How do you cover a patch of oily side chains while accommodating the charged ones beside it? That is the problem a nanobody faces on the UPF0250 protein Sbal223_1087 from Shewanella baltica. All structures and outcomes here are computed rather than measured, so real binding may differ.

Target sequence: MLDTKFDELMDFPCAFPFKVVGEAHETLTDKVVAVVQKHAPGDYSPSTKTSSKGSYHSITIRVTVTSKDHIEILYTELAAIEGVRRVL

Starting nanobody, numbered sequentially along the chain: EVQLVESGGGVVQPGGSLRLSCAASGFTLSDRLLYWYRQAAGIERELIAAINWDGMKLYVDSVKGRFTISRDNSENTMYLQMNSLRAEDTGLYYCATSTLEGYGGFYEYWGQGTLVTVSS

The predicted pose of the binder on its target:
């Protein structure tokens, strides 16, 4: 079970930087934005970096989160995207 | 083998300072969520500070302004600088890291702890 402990340390609302590391696939960024839009509608400009060997993308997206539950559902759904290795 | 090893604990007078270190081996600390916890006798372990991959630093109110979490990715080490120490800061200090991996894989690694005693 996911337990981030963020509600112990954070004042909400808060701009939170998520990082999604996943397999290098052309649609990964679009899938990340779709998950974020579902839970936090808005305009997003994610950044994407490619690993030195080209096998992975690292996508950074900053999302205003409003509660611990909001962070946890975003982590959970981002980690569920096909090809995602890690969410930070 | 994946390990976190804390060091830097000791006995210090109120108002004093200590710097705790948390050295990682078997994995790298870069791109990880990193935490300091402490445990006083008879109390559950409490989260006191966190640092994310982006350098965002978070603290519980009781240590805010006195403690500073940091990391040095080139040394694969996290630090906790503790200033203006008080008797209530006495306890066993743990470092920890966590990641959420795809397909619901949650991983947590803990150090064994380093003892901080603040007494006159």
């Amino acid at each position: 079970m996911l337990d981030t402990k963020f509600d112990e340390l954070m004042d909400f609302p808060c701009a939170f930087p998520f990082k999604v590391v996943g397999e290098a696939h052309e649609t990964l960024t679009d899938k990340v934005v779709a998950v974020v839009q579902k839970h936090a509608p808005g305009d997003y400009s994610p950044s994407t970096k490619t690993s030195s060997k080209g096998s992975y993308h690292s996508i950074t997206i900053r999302v205003t989160v409003t509660s611990k539950d909001h962070i946890e559902i975003l982590y959970t759904e981002l980690a569920a995207i096909e090809g995602v290795r890690r969410v930070l | 083998e994946v390990q976190l090893v804390e060091s830097g604990g000791g006995v210090v007078q109120p108002g004093g300072s200590l710097r705790l270190s948390c050295a990682a081996s078997g994995f790298t600390l870069s791109d990880r969520l990193l935490y300091w916890y402490r445990q006083a006798a008879g109390i559950e372990r409490e989260l006191i500070a966190a640092i994310n991959w982006d350098g965002m630093k978070l603290y519980v109110d009781s240590v805010k302004g006195r403690f500073t979490i940091s990391r040095d990715n080139s040394e694969n080490t996290m630090y906790l600088q503790m200033n203006s120490l008080r008797a209530e800061d006495t306890g066993l200090y743990y470092c920890a890291t966590s990641t959420l991996e795809g397909y619901g894989g949650f991983y947590e690694y803990w150090g064994q702890g380093t003892l901080v005693t603040v007494s006159s």

Initially, the binder's Leu47, Met56 and Leu58 together cover target Phe6, Leu9, Met10 and Phe16, while its Trp53 lies against target Pro17. Binder Asp31 and Asp54 form salt bridges with target Lys19 and Arg62, respectively.

## Trial 1: Y103R and F106G

Two aromatic residues in the binder's CDR3 loop are replaced, neither in steady contact with the target. The design scores slightly above the start and becomes the parent sequence. Arg103 only grazes target Met1 and Thr76, and Gly106 makes no lasting contact, so the interface offers little explanation.

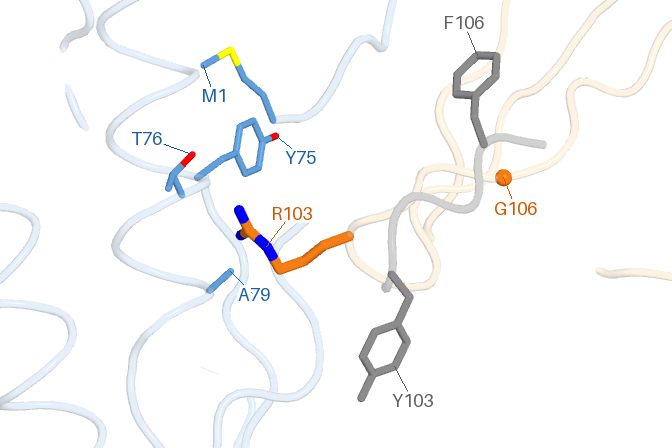
Y103R and F106G near target Met1, Tyr75, Thr76 and Ala79, with the old binder overlaid on the new pose (old side chains gray, new orange, target blue). The close-ups each come from a single predicted structure, whose polar contacts are dashed; some don't hold up in repeat predictions, and the text doesn't count them.

## Trial 2: L58F and Y107L

Binder Leu58, in CDR2, rests on target Phe6, Leu9 and Met10, while Tyr107 in CDR3 has no steady partner. Replacing them brings a predicted loss. The pose shifts, and both Phe58 and binder Leu47 lose target Leu9, suggesting that the ring fits poorly in these surroundings.

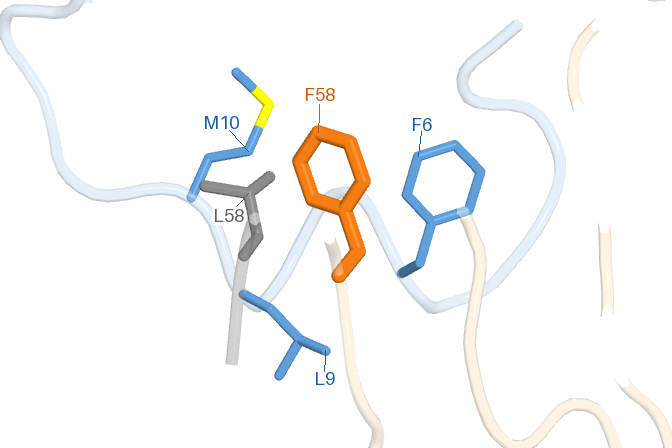
L58F beside target Phe6, Leu9 and Met10.

## Trial 3: M56Q and L58F

In the parent sequence, Met56 and Leu58 both lean on target Phe6. This variant is expected to be a weaker binder. No reliable pose emerges, so contacts cannot tell us why.

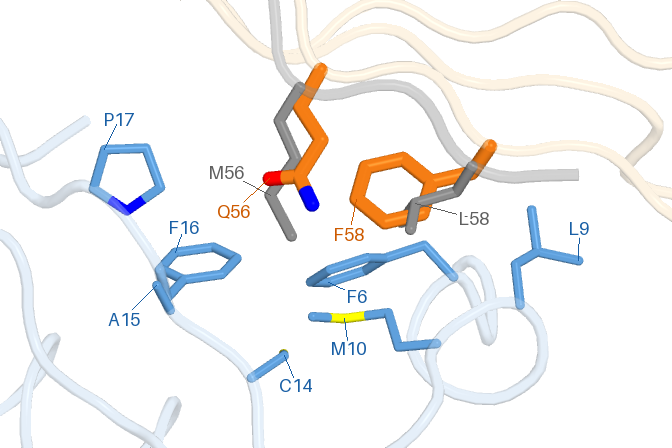
L58F and M56Q with target residues including Phe6, Leu9, Met10 and Phe16.

## Trial 4: L100Y and R103S

Binder Leu100 sits against target Leu88, and Arg103 skims target Met1 and Thr76. The design scores level with the parent sequence, which is kept. In a shifted pose, Tyr100 reaches target Met1, Leu2, Tyr75 and Val87, and both new residues make backbone hydrogen bonds. Lost CDR2 contacts with target Phe6, and binder Arg32 approaching the similarly positive target Arg86, may offset these additions.

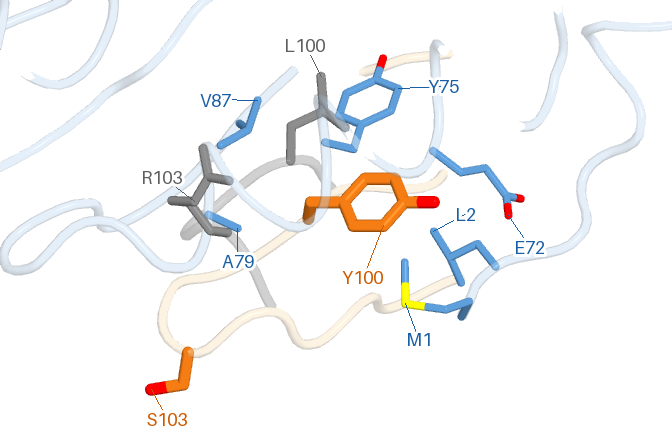
L100Y and R103S near target Met1, Tyr75, Ala79 and Val87, with the old binder overlaid.

## Trial 5: L33Y and D54M

Leu33, in the binder's CDR1, touches target Thr4 and Phe6, while Asp54 meets target Pro17 and Arg62. The result is probably inferior by the score and is set aside. Tyr33 keeps Phe6 and hydrogen-bonds to target Tyr75. Met54 retains both neighbours but cannot form the salt bridge, a plausible cost.

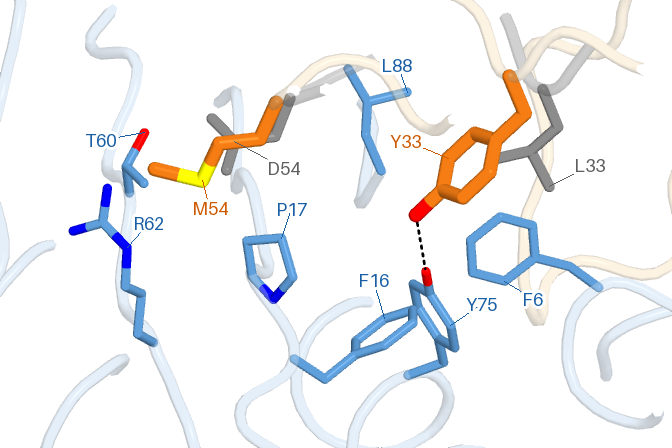
L33Y and D54M with target Phe6, Pro17, Arg62 and Tyr75.

## Trial 6: L33D, Y35V, I51V and R103V

Binder Leu33 and Tyr35 both contact target Phe6, and Tyr35 hydrogen-bonds to the backbone of target Thr4. Ile51 and Arg103 make only glancing contacts. The prediction hardly moves, and the parent sequence stays. Val35 loses its hold, but Asp33 finds target Met1 and Val103 meets target Tyr75, perhaps an even trade.

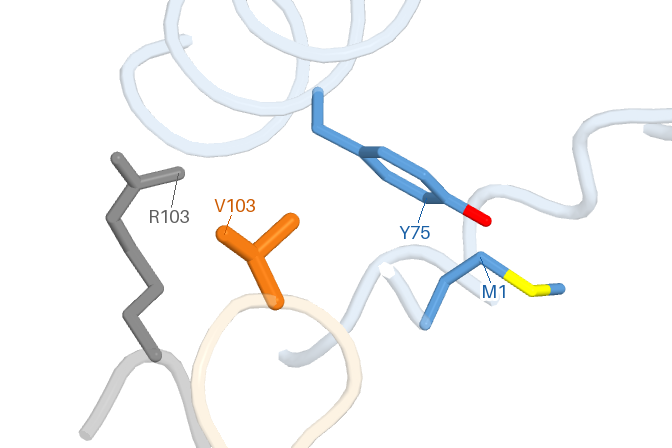
R103V near target Met1 and Tyr75, with the old binder overlaid.

## Trial 7: L33N, Y35T, D54Q and L100I

These substitutions replace binder Leu33 and Tyr35 at target Thr4 and Phe6, Asp54 at target Arg62, and Leu100 at target Leu88. No real change is predicted, and none is kept. Gln54 gives up the salt bridge and Thr35 the hydrogen bond. Ile100 may compensate by lying along target Leu2, Asp3 and Thr4 and bonding backbone to backbone with target Val87.

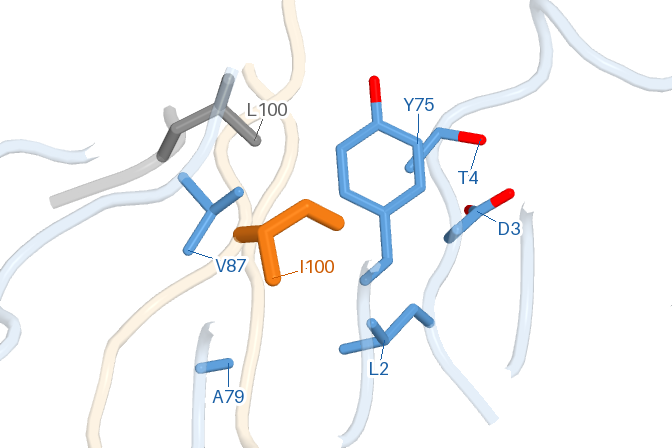
L100I near target Leu2, Asp3, Thr4 and Val87, with the old binder overlaid.

## Trial 8: L33S and L58Y

Two binder leucines that touch target Phe6 give way to hydroxyl-bearing side chains. The variant scores below the parent sequence. Its placement is too uncertain to read contacts from, though polar groups may suit this greasy patch poorly.

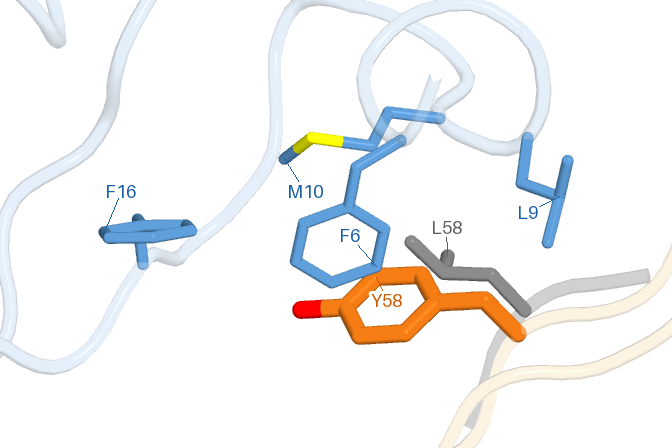
L58Y with target Phe6, Leu9, Met10 and Phe16.

## Trial 9: L33F, N52L, L58F and Y107L

Binder Leu33, Asn52 and Leu58 all touch target Phe6, whereas Tyr107 has no stable contact. The design is expected to be a stronger binder and becomes the parent sequence.

The pose shifts, with Phe33 and Leu52 both reaching target Phe6 and Phe16. Phe58 covers target Phe6, Leu9, Met10 and Cys14, and Leu107 meets target Thr4. Since L58F and Y107L without the others gave a predicted loss in trial 2, L33F and N52L as a pair make the difference, probably by building a more continuous nonpolar surface around the target's rings.

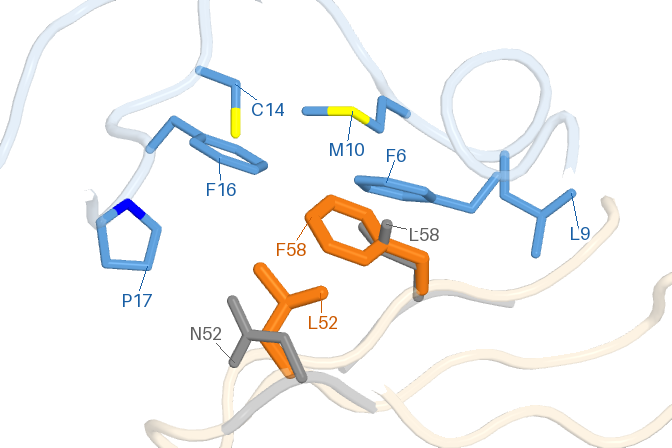
L58F and N52L with target Phe6, Leu9, Met10, Cys14, Phe16 and Pro17.

## Trial 10: L29F and S98H

Binder Leu29 has no regular partner on the target, and Ser98 just brushes target Thr4. The outcome is a predicted loss. His98 settles against target Met1 while Phe29 stays out of the interface, which leaves the drop unexplained.

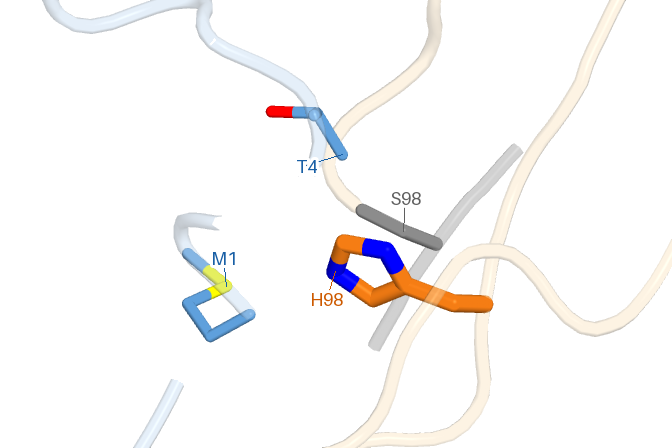
S98H near target Met1 and Thr4.

## Trial 11: Y59V and G106Y

Binder Tyr59 and Gly106 lightly touch target Leu9 and Asp3, respectively. By the score this is roughly a tie, so the parent sequence stands. Val59 still grazes Leu9 and Tyr106 finds no steady partner, consistent with both positions being peripheral.

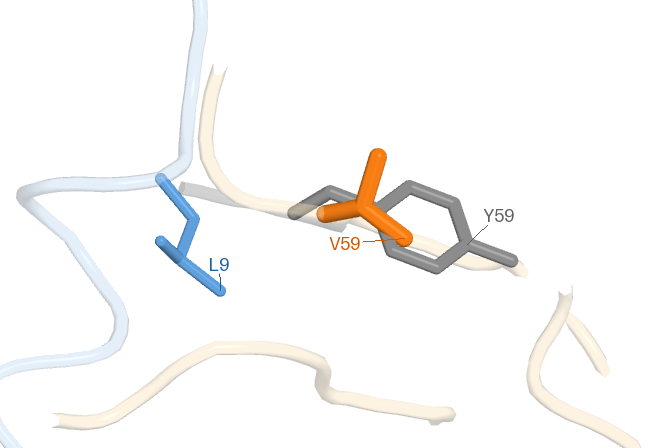
Y59V beside target Leu9.

## Trial 12: K57T and E108G

Two charged binder residues are replaced, neither with a persistent target contact. The variant is superior by the score and becomes the parent sequence. Thr57 and Gly108 do not engage the target either. A salt bridge appears between binder Glu44 and target Lys5 while some packing elsewhere is lost, so the benefit is presumably indirect and cannot be assigned to either substitution.

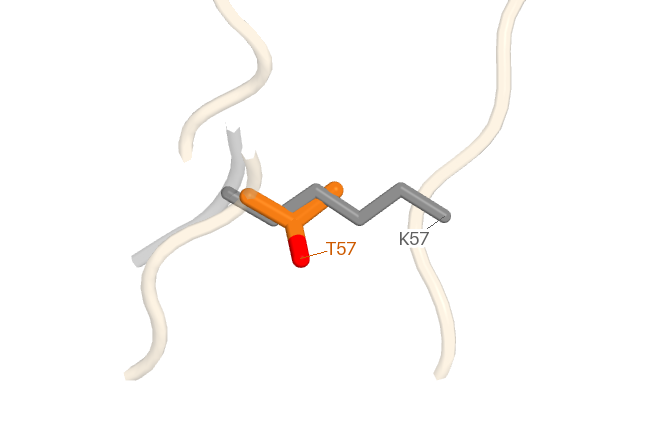
K57T, with no target residue close enough to draw.

## Trial 13: R32Y and M56Q

Binder Arg32 has no steady contact, and Met56 now only skims target Ala15 and Pro17. The design scores far below the parent sequence. Tyr32 hydrogen-bonds to target Arg86, and Gln56 to the backbone of Ala15. However, the Glu44 salt bridge disappears, binder Ala50 leaves target Phe6, and binder Phe58 leaves target Cys14. These losses may contribute, but they do not clearly explain so large a drop.

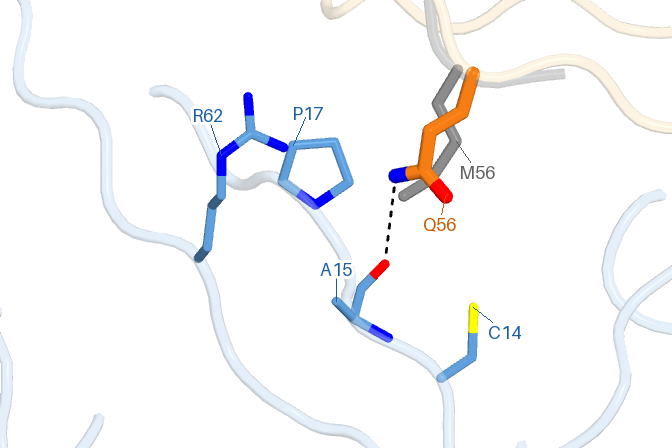
M56Q with target Cys14, Ala15, Pro17 and Arg62.

## Trial 14: F58L and G106D

Binder Phe58 spans target Phe6, Leu9, Met10 and Cys14, while Gly106 grazes target Met1. Predicted binding is about the same, and the parent sequence is retained. Leu58 keeps all the ring's partners except Cys14, and Asp106 lands near the like-charged target Asp3. Leucine therefore seems adequate at position 58.

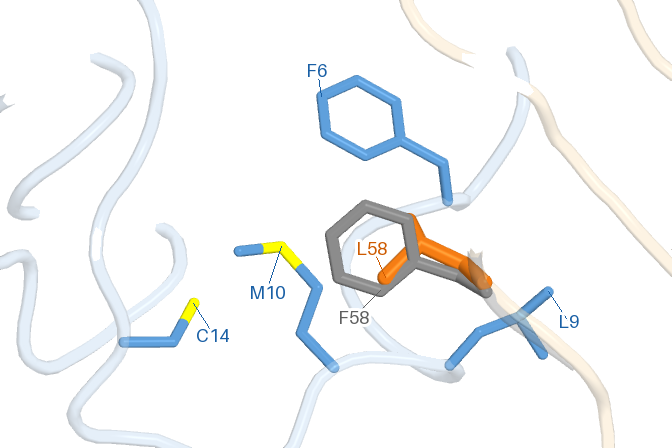
F58L beside target Phe6, Leu9, Met10 and Cys14.

## Trial 15: M56V and R103L

Both binder residues make only light contact, Met56 with target Ala15 and Pro17, and Arg103 around target Tyr75 and Ala79. The variant scores about even with the parent sequence and is not adopted. Val56 brushes target Arg62 and Leu103 has no steady partner, suggesting that neither position bears much load.

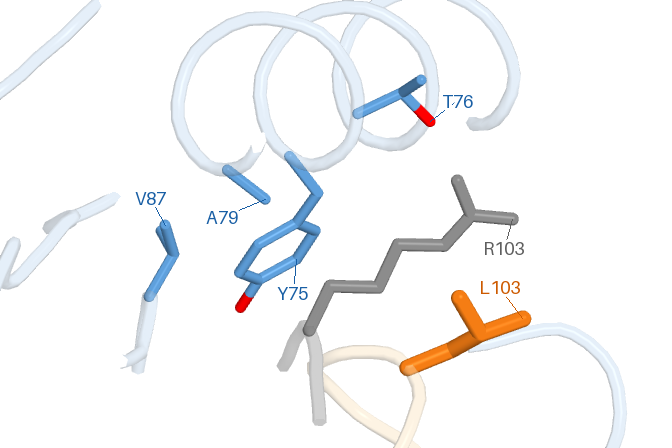
R103L near target Tyr75, Thr76, Ala79 and Val87.

## What this target wants

The best design comes from trial 12 and carries L33F, N52L, K57T, L58F, Y103R, F106G, Y107L and E108G. It scores far above the start, and its interface is predicted with moderate confidence.

Final sequence: EVQLVESGGGVVQPGGSLRLSCAASGFTLSDRFLYWYRQAAGIERELIAAILWDGMTFYVDSVKGRFTISRDNSENTMYLQMNSLRAEDTGLYYCATSTLEGRGGGLGYWGQGTLVTVSS

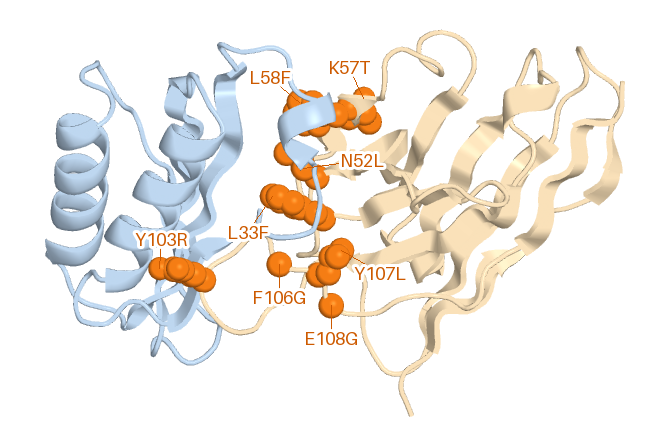
The final complex, with the target pale blue, the binder pale orange and side chains that differ from the start as orange spheres.

The predictions chiefly favor hydrophobic cover for target Phe6, Leu9, Met10, Phe16 and Pro17. Binder Phe33 and Leu52 supply it together, supported by Leu47, Ala50, Trp53 and either phenylalanine or leucine at position 58.

Around this core, the favored design matches charges: binder Asp31, Glu44, Asp54 and Lys64 pair with target Lys19, Lys5, Arg62 and Asp11, respectively. Binder Tyr37 and Gly104 hydrogen-bond to the target backbone at Thr4 and Val87, while CDR3 positions 100, 103 and 106 tolerate varied side chains.

The predictions argue against making binder positions 33 and 58 more polar together, and against phenylalanine at 58 without the substitutions at 33 and 52. Glutamine at 56 also appears only in losing designs, though never alone. Extra hydrogen bonds at the rim bring no dependable predicted gain, so the nonpolar core is the place to start.